Computed Mutational Analysis of a Nanobody Against a RelE/ParE-Family Toxin

The target was a type II toxin-antitoxin system toxin of the RelE/ParE family from Sporolactobacillus; the sequence studied may be one domain of the protein. In such systems, the toxin is normally held in check by its partner antitoxin.

Target sequence: MIISISPMAQVDLKEIKKYIESELENSEAAINTITKITKSIHRLSEFPDSGALLSSKASIQIDCRFLIVGSYFVFYRHERDHIYVLRVLYGRRDYMKILFGDSHNNS

The binder was a nanobody of 117 residues, numbered sequentially along the chain rather than by an antibody scheme.

Starting binder sequence: QVQLAESGGGLVQPGGSLRLSCSASGGSFNFNFMGWYRQAPGKQRELVASIFSLVVEVTNYADSVKGRFTISRDNVEKRVYLEMNNLKPEDTAVYYCNAQENVRQYWGQGTQVTVSS

The predicted pose of the binder on its target:
């Protein structure tokens, strides 16, 4: 499987590192968290369907999945031979809005 | 336009070593994700090693190559390397360099690695 990391997921990872460093004042914990998340993303190349389906919503594509890595959710889509990592978000709050909600397209 | 080119493939005996090199040209070397993929006959292309170069560099490996393969990058020479040690017949594949910039992916044409007893 080919791994594609969206620009927004890349920003999400940077913000996660910054947050942990600021909140915990511990750069080692921040690096360890990013390492665990990126390891889980890499493993999707071998195990593309290991994430749970983000289903049951009429407006959602049924092929949207997520992994749980500690307190973080890795949202991705599996399409043929590609894995598209969409977002990496803390907890479960508002992820439906963030992923699909207000149709705010950055142009 | 960014272009990637692999080199360093070849025929090697089991237990041998190879160093693959991937050169980037035609753009800046500002990739947040770079990786080596391989494709054996009749199999899907699989990611064997990756570098995430965001705030820090993080490397990851497929379980089948962990401890034997090492990925690295050289920002001055604009190259990505794959050091392959203790090669096994199951490592026989075409190896592809990959780099990602925003939503664009770039691929080399591949280099053949053959591990034959």
């Amino acid at each position: 499987m080919i791994i594609s990391i969206s620009p927004m997921a890349q920003v999400d990872l940077k913000e996660i590192k910054k947050y942990i460093e600021s909140e915990l004042e511990n750069s080692e914990a921040a690096i360890n968290t990013i390492t665990k998340i990126t390891k889980s993303i890499h493993r999707l190349s071998e195990f593309p369907d290991s994430g749970a389906l983000l289903s049951s919503k009429a407006s959602i594509q049924i092929d949207c999945r997520f992994l749980i890595v500690g307190s973080y959710f890795v949202f991705y889509r599996h399409e043929r031979d590609h894995i598209y990592v969409l977002r990496v978000l803390y907890g479960r709050r508002d992820y439906m809005k963030i992923l699909f909600g207000d149709s705010h397209n950055n142009s | 336009q960014v272009q990637l080119a692999e080199s360093g493939g070849g025929l090697v005996q089991p237990g041998g070593s190879l160093r693959l090199s991937c050169s980037a040209s035609g753009g800046s070397f500002n990739f947040n994700f770079m990786g080596w993929y391989r494709q054996a006959p009749g199999k899907q292309r699989e990611l064997v090693a990756s570098i995430f170069s965001l705030v820090v560099e993080v490397t990851n490996y497929a379980d089948s190559v962990k401890g034997r393969f090492t990925i690295s990058r050289d920002n001055v020479e604009k190259r990505v390397y794959l050091e392959m040690n203790n090669l096994k017949p199951e490592d026989t594949a075409v190896y592809y360099c990959n780099a990602q910039e925003n939503v664009r992916q770039y691929w080399g044409q591949g280099t053949q690695v053959t591990v034959s007893s």

The site combined a β-strand, target residues Ile2 to Ile5, with two helical stretches. The first helical stretch offered Gln10, Leu13, Lys14 and Lys17, and the second Ile31, Ile34, Thr35 and Thr38, with His42 and Arg43 further along. It was therefore a greasy surface edged with polar and positively charged groups. In the starting design, binder CDR2 lay over the helices: Leu54 rested against Gln10, Leu13 and Lys14, while Phe52 met Ile5 and Thr38. Binder CDR3 reached the strand, where the side chains of Gln100 and Gln105 hydrogen-bonded to its backbone. Binder Asp63, in the framework, formed a salt bridge with target Arg43. All structures and binding effects described here were computed, not measured, and would need experimental confirmation.

1. Valine 56 to glutamine, compared with the starting design, was predicted to enhance affinity for the target. This CDR2 residue had touched target Lys17 and Ile31; as glutamine it kept only Ile31. The contacts therefore did not explain the gain, although a polar side chain may have been better suited than valine to the neighborhood of a charged lysine. Gln56 was carried forward.

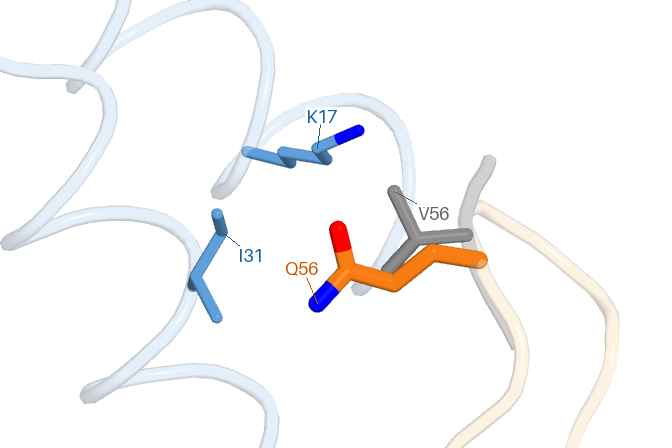
Close-up of valine 56 to glutamine, with the old side chain in gray, the new one in orange and target residues Lys17 and Ile31 in blue. Throughout, dashed lines are the polar contacts of just the one model drawn; some don't hold up in repeat predictions, and the text doesn't count them.

2. Once serine 50 to arginine and leucine 54 to isoleucine were adopted together, the binder was predicted to bind the target much more loosely. Ser50 had hydrogen-bonded to target His42, and Leu54 had covered Gln10, Leu13 and Lys14. The mutant gave no reliable placement, so its new contacts could not be read. The bulk and charge of arginine may have been poorly accommodated, but the two mutations were not separated. Both were dropped.

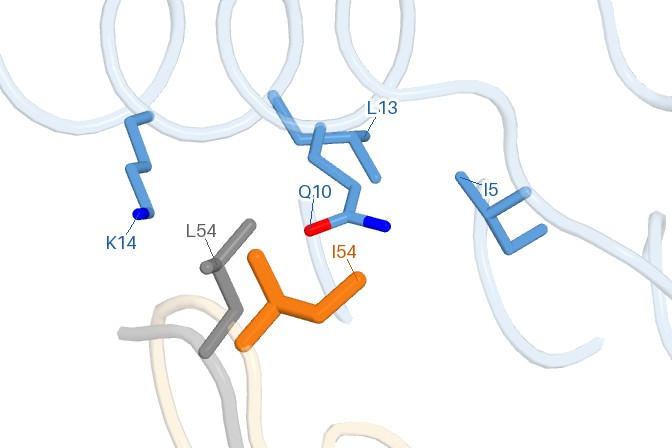
Close-up of leucine 54 to isoleucine, with target residues Ile5, Gln10, Leu13 and Lys14.

3. Computed for asparagine 32 to phenylalanine: much weaker binding to the target. In the best design so far, this CDR1 asparagine hydrogen-bonded to target Gln10. Phenylalanine cannot make such a side-chain bond, which may have contributed to the loss, but the modelled complex was too uncertain to show what replaced it. Asn32 was retained.

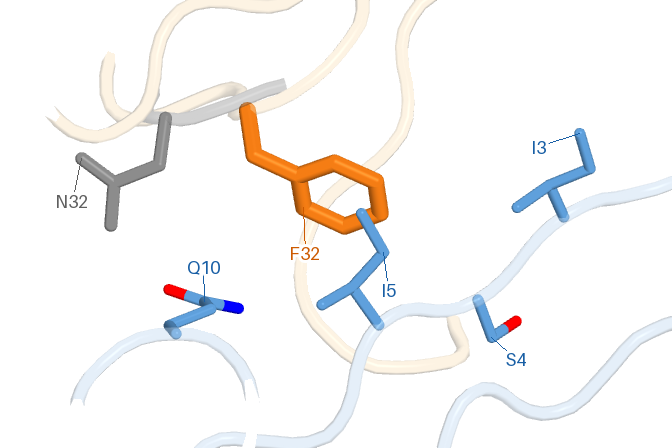
Close-up of asparagine 32 to phenylalanine, with target residues Ile3, Ser4, Ile5 and Gln10.

4. Leucine 54 to serine, compared with the best design so far, was predicted to reduce affinity for the target sharply. Leu54 had lain against Gln10, Leu13 and Lys14 of the first helix. In the mutant, the binder settled in a different pose, with Ser54 making only marginal contact with target Ser4, Ile5 and Pro7. A small polar side chain probably could not replace the greasy contact with Leu13. Leu54 was kept.

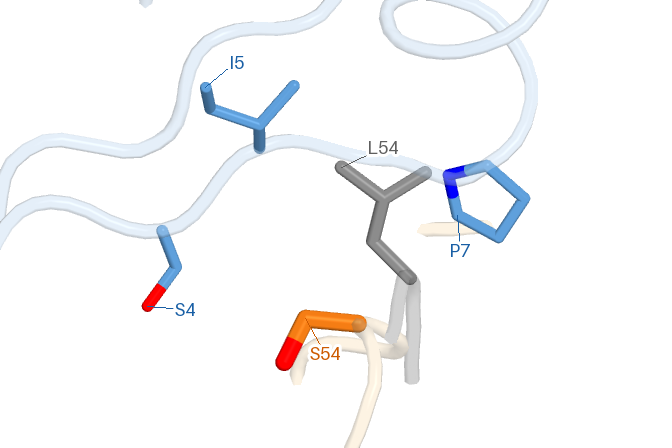
Close-up of leucine 54 to serine, with the old binder laid onto the new pose and target residues Ser4, Ile5 and Pro7 drawn.

5. Once phenylalanine 33 to tyrosine, phenylalanine 52 to tyrosine, valine 55 to leucine and glutamine 56 to aspartate were combined, the binder was predicted to bind the target far more loosely. Phe33 and Phe52 had both touched target Ile5, Val55 had covered Lys14, Lys17 and Ile34, and Gln56 had met Ile31. No dependable arrangement emerged for the mutant. With four changes made at once, the loss could not be assigned to any of them, and none was retained.

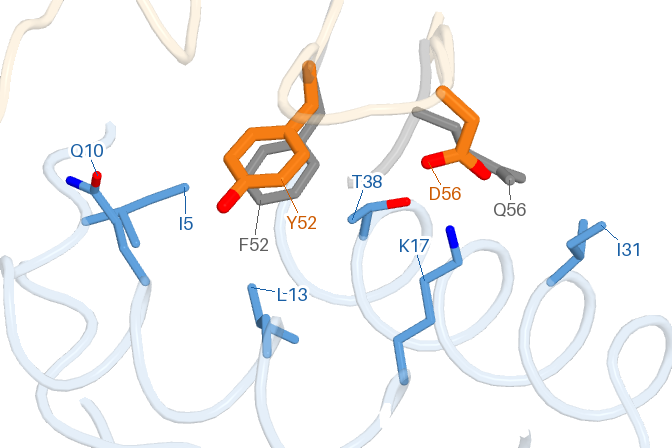
Close-up of phenylalanine 52 to tyrosine and glutamine 56 to aspartate, with the variant laid onto the earlier design's pose and target residues Ile5, Gln10, Leu13, Lys17, Ile31 and Thr38 drawn.

6. Computed for leucine 54 to glycine: much weaker binding to the target. The mutation removed the side chain that had covered target Gln10, Leu13 and Lys14, and the position of the mutant on the target could not be modelled with confidence. Loss of nonpolar contact was the likely reason, consistent with the serine result at this position. Leu54 stayed.

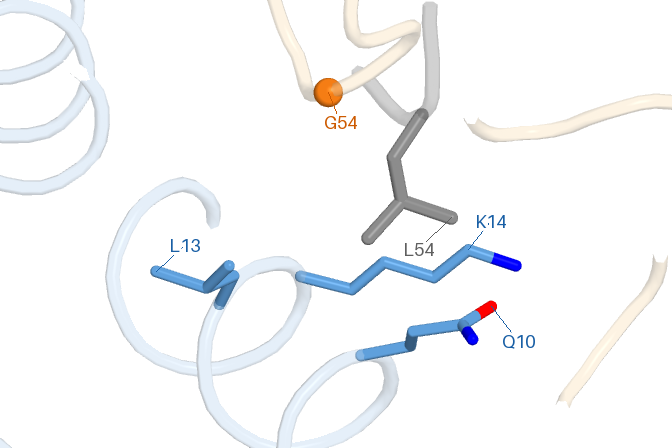
Close-up of leucine 54 to glycine, with the variant laid onto the earlier design's pose and target residues Gln10, Leu13 and Lys14 drawn.

7. Phenylalanine 52 to asparagine, leucine 54 to methionine, glutamine 100 to isoleucine and valine 103 to glycine, compared as a set with the best design so far, were predicted to reduce affinity for the target greatly. The set altered the contact of Phe52 with Ile5 and Thr38, that of Leu54 with the first helix, the hydrogen bonds from Gln100 to the backbone of Ile3 and Ile5, and the contact of Val103 with Pro7. The resulting pose was unreliable. Lost nonpolar surface and lost hydrogen bonding may both have mattered, but their shares were unknown. All four mutations were discarded.

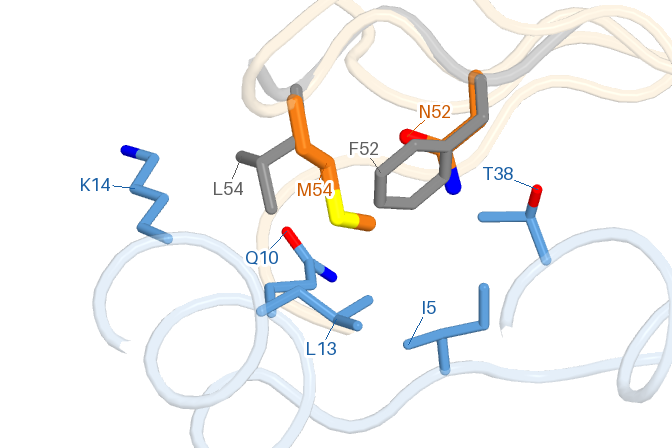
Close-up of leucine 54 to methionine and phenylalanine 52 to asparagine, with the variant laid onto the earlier design's pose and target residues Ile5, Gln10, Leu13, Lys14 and Thr38 drawn.

8. Once glutamine 105 to glutamate was adopted, the binder was predicted to bind the target much more loosely. The CDR3 glutamine had hydrogen-bonded to target Ser4 and to the backbone of Ile3. Glutamate is similar in size but negatively charged, so the added charge was the probable difficulty; the mutant's own contacts were too uncertain to confirm this. Gln105 was preserved.

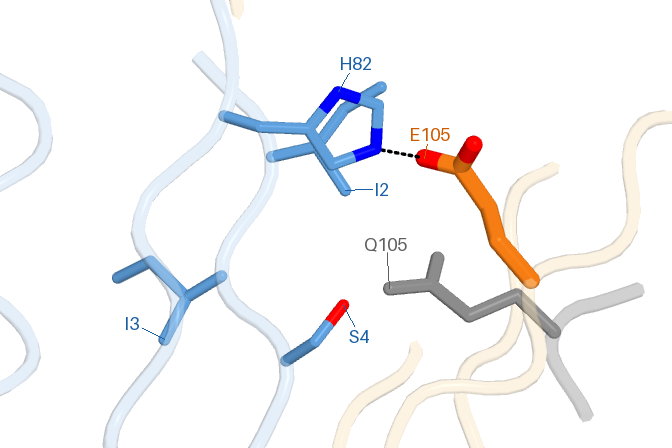
Close-up of glutamine 105 to glutamate, with target residues Ile2, Ile3, Ser4 and His82.

9. Computed for phenylalanine 33 to tyrosine: weaker binding to the target. Both the old and the new CDR1 side chain rested on target Ile5, so the listed contacts did not account for the decline. The best design so far kept Phe33.

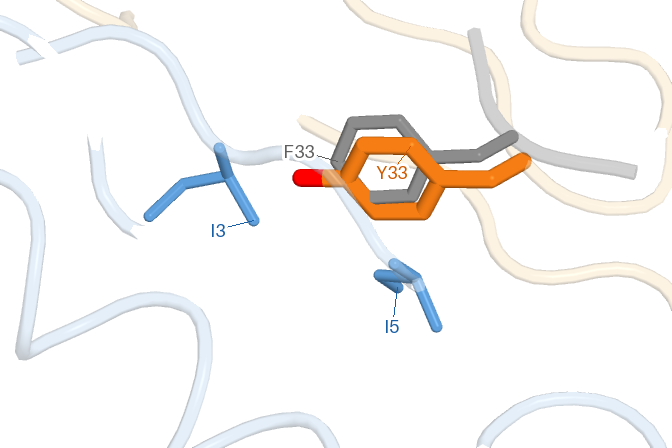
Close-up of phenylalanine 33 to tyrosine, with target residues Ile3 and Ile5.

10. Leucine 54 to aspartate and glutamine 105 to isoleucine, compared with the best design so far, were together predicted to reduce affinity for the target severely. The first mutation put a charge where Leu54 had met Leu13 and its neighbors; the second removed the polar group that had bonded to Ser4 and the backbone of Ile3. Either change could plausibly have been harmful, but the pair was not resolved, and no trustworthy pose was obtained. Neither mutation was carried forward.

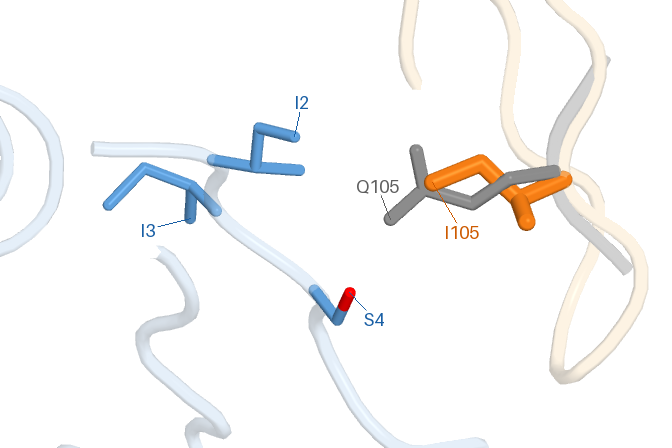
Close-up of glutamine 105 to isoleucine, with the variant laid onto the earlier design's pose and target residues Ile2, Ile3 and Ser4 drawn.

11. Once glutamine 100 to glutamate was adopted, the binder was predicted to bind the target far more loosely. The glutamine side chain had hydrogen-bonded to the backbone of target Ile3 and Ile5. A negative charge probably suited this position less well than a neutral amide, though the mutant's placement remained unclear. Gln100 was retained.

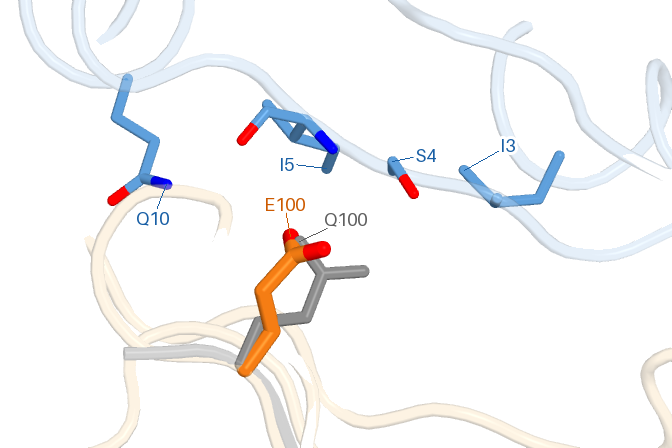
Close-up of glutamine 100 to glutamate, with the variant laid onto the earlier design's pose and target residues Ile3, Ser4, Ile5 and Gln10 drawn.

12. Computed for glutamine 105 to proline: weaker binding to the target. The hydrogen bonds to Ser4 and the backbone of Ile3 disappeared, and Pro105 made no lasting contact of its own. Proline has no polar side-chain group with which to replace them, which probably explained the decline. Gln105 again remained in place.

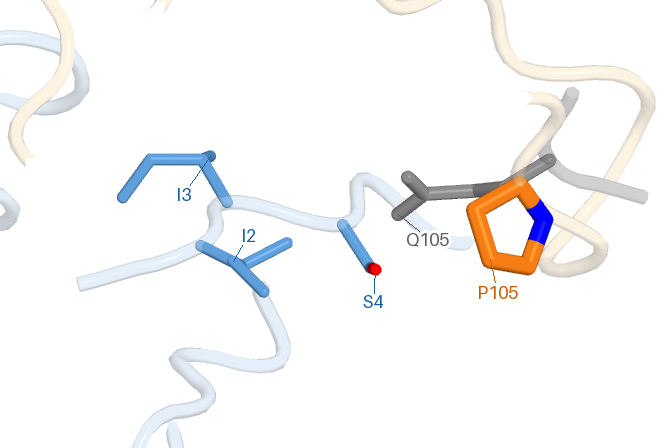
Close-up of glutamine 105 to proline, with target residues Ile2, Ile3 and Ser4.

13. Valine 58 to tyrosine, compared with the best design so far, was predicted to enhance affinity for the target. Val58, in CDR2, had touched only Thr35, whereas Tyr58 spread over Ile31, Ile34, Thr35 and Thr38. This broader aromatic contact probably outweighed losses elsewhere: the Asn32 hydrogen bond to Gln10, and the contacts of Leu54 with Gln10 and Val55 with Lys14. Tyr58 joined Gln56 in the best design so far.

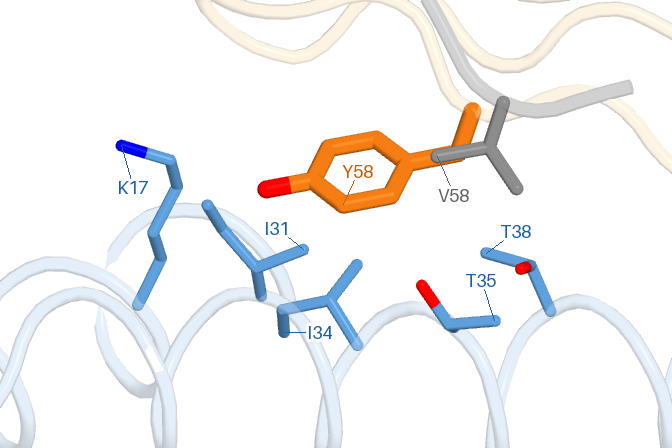
Close-up of valine 58 to tyrosine, with target residues Lys17, Ile31, Ile34, Thr35 and Thr38.

14. Once tyrosine 58 to threonine was adopted, the binder was predicted to bind the target more loosely. Thr58 touched only Thr35, giving up Ile31, Ile34 and Thr38. The three contacts lost in the previous mutant returned, yet they did not compensate, which suggested that the broad aromatic contact was worth more. Tyr58 was kept.

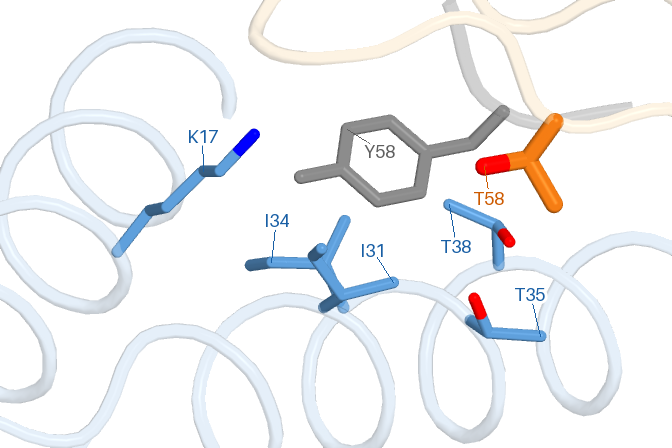
Close-up of tyrosine 58 to threonine, with target residues Lys17, Ile31, Ile34, Thr35 and Thr38.

15. Computed for asparagine 32 to phenylalanine with asparagine 102 to aspartate: tighter binding to the target. Asn32 had met only Gln10, whereas Phe32 reached Ile5, Gln10, Leu13 and Lys14. Residue 102, previously at the margin, now hydrogen-bonded to Gln10 through its backbone, not its new acidic side chain. The wider nonpolar contact of Phe32 was a plausible source of the gain. However, the same mutation had failed alone before Tyr58 was present, so the contributions of its partner and of the changed background remained open. Both mutations were carried forward.

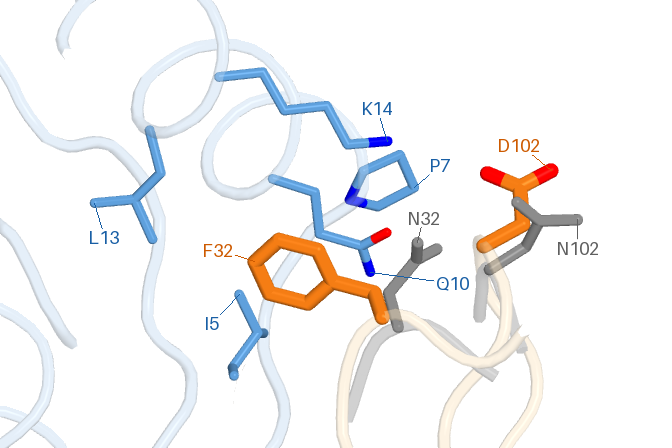
Close-up of asparagine 32 to phenylalanine and asparagine 102 to aspartate, with target residues Ile5, Pro7, Gln10, Leu13 and Lys14.

16. Phenylalanine 33 to tyrosine, compared with the best design so far, was predicted to reduce affinity for the target strongly. In this background, the side chain moved from Ile5 to Ile3, and the backbone hydrogen bond from binder Leu47 to target Ser45 was lost. The exchange of contacts may have contributed, but it did not clearly explain so large an effect. Phe33 was retained.

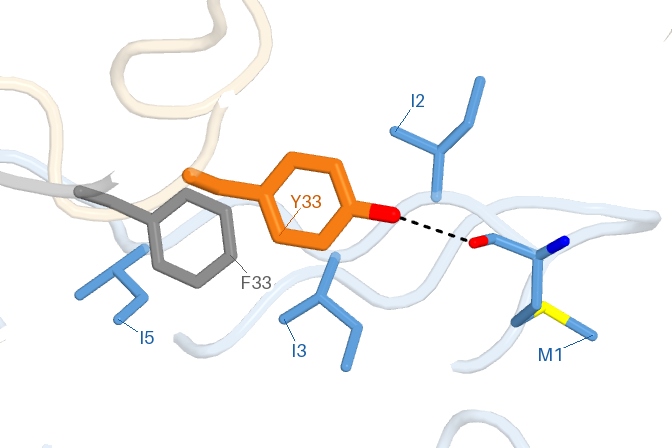
Close-up of phenylalanine 33 to tyrosine, with target residues Met1, Ile2, Ile3 and Ile5.

17. Once phenylalanine 33 to tyrosine, methionine 34 to valine, glutamine 56 to glutamate and tyrosine 58 to phenylalanine were adopted together, the binder was predicted to bind the target more tightly. Glu56 replaced a hydrogen bond to Lys17 with a salt bridge and also touched Ile31, although it lay near the like-charged Glu21. Phe58 covered Ile31, Ile34, Thr35 and Thr38, and Tyr33 stayed on Ile5. Residue 34 had no steady target contact before or after. Leu54 gained a backbone hydrogen bond to Lys17, while that of Leu47 to Ser45 was lost. The new salt bridge was a reasonable partial explanation, but the four contributions were not separated. All four mutations were carried forward.

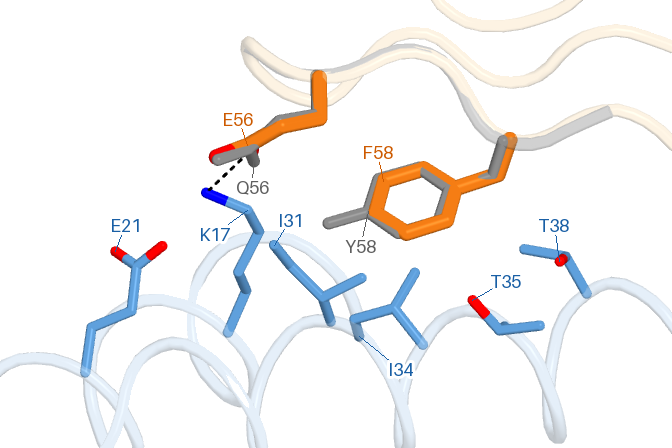
Close-up of tyrosine 58 to phenylalanine and glutamine 56 to glutamate, with target residues Lys17, Glu21, Ile31, Ile34, Thr35 and Thr38.

This last mutant was the best design overall, with a confidently modelled interface and predicted binding far better than that of the starting design. It differed from the start by Phe32, Tyr33, Val34, Glu56, Phe58 and Asp102.

Final binder sequence: QVQLAESGGGLVQPGGSLRLSCSASGGSFNFFYVGWYRQAPGKQRELVASIFSLVEEFTNYADSVKGRFTISRDNVEKRVYLEMNNLKPEDTAVYYCNAQEDVRQYWGQGTQVTVSS

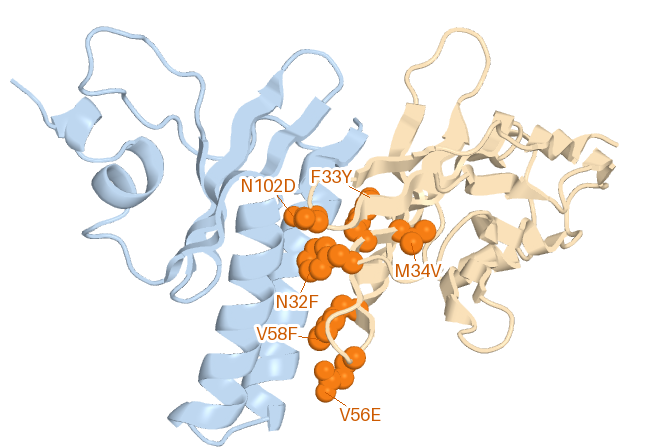
The whole final complex, with the target in pale blue, the binder in pale orange and the side chains that differ from the start shown as orange spheres.

Taken together, the predictions favored a binder that covers the greasy helical surface while keeping neutral hydrogen-bonding groups at the strand. At position 58, a broad aromatic side chain was favored: tyrosine outperformed both valine and threonine, and phenylalanine was accepted within a successful set. At position 54, leucine was favored against target Leu13 and its neighbors. Serine and glycine each failed alone, while isoleucine, methionine and aspartate were tested only in failed combinations.

At positions 100 and 105, the predictions favored glutamine. Glutamate was strongly unfavorable at either position, and proline was also worse at 105; isoleucine appeared at each only within failed sets. At position 56, beside target Lys17, polar glutamine improved on valine, and glutamate fitted a successful set. Aspartate belonged to a failed one, so a negative charge there was not a guaranteed benefit.

Two CDR1 positions depended on context. Phenylalanine 32 was favorable with Asp102 once Tyr58 was present, but not alone in the earlier background. Tyrosine 33 was unfavorable alone in two backgrounds, yet was tolerated in the final combination. For this target, the predictions therefore advised against trimming Leu54, placing acidic side chains at positions 100 or 105, and judging positions 32 and 33 apart from their surroundings. The framework contacts, including the salt bridge between binder Asp63 and target Arg43, were present throughout the starting and final interfaces but were never tested by mutation.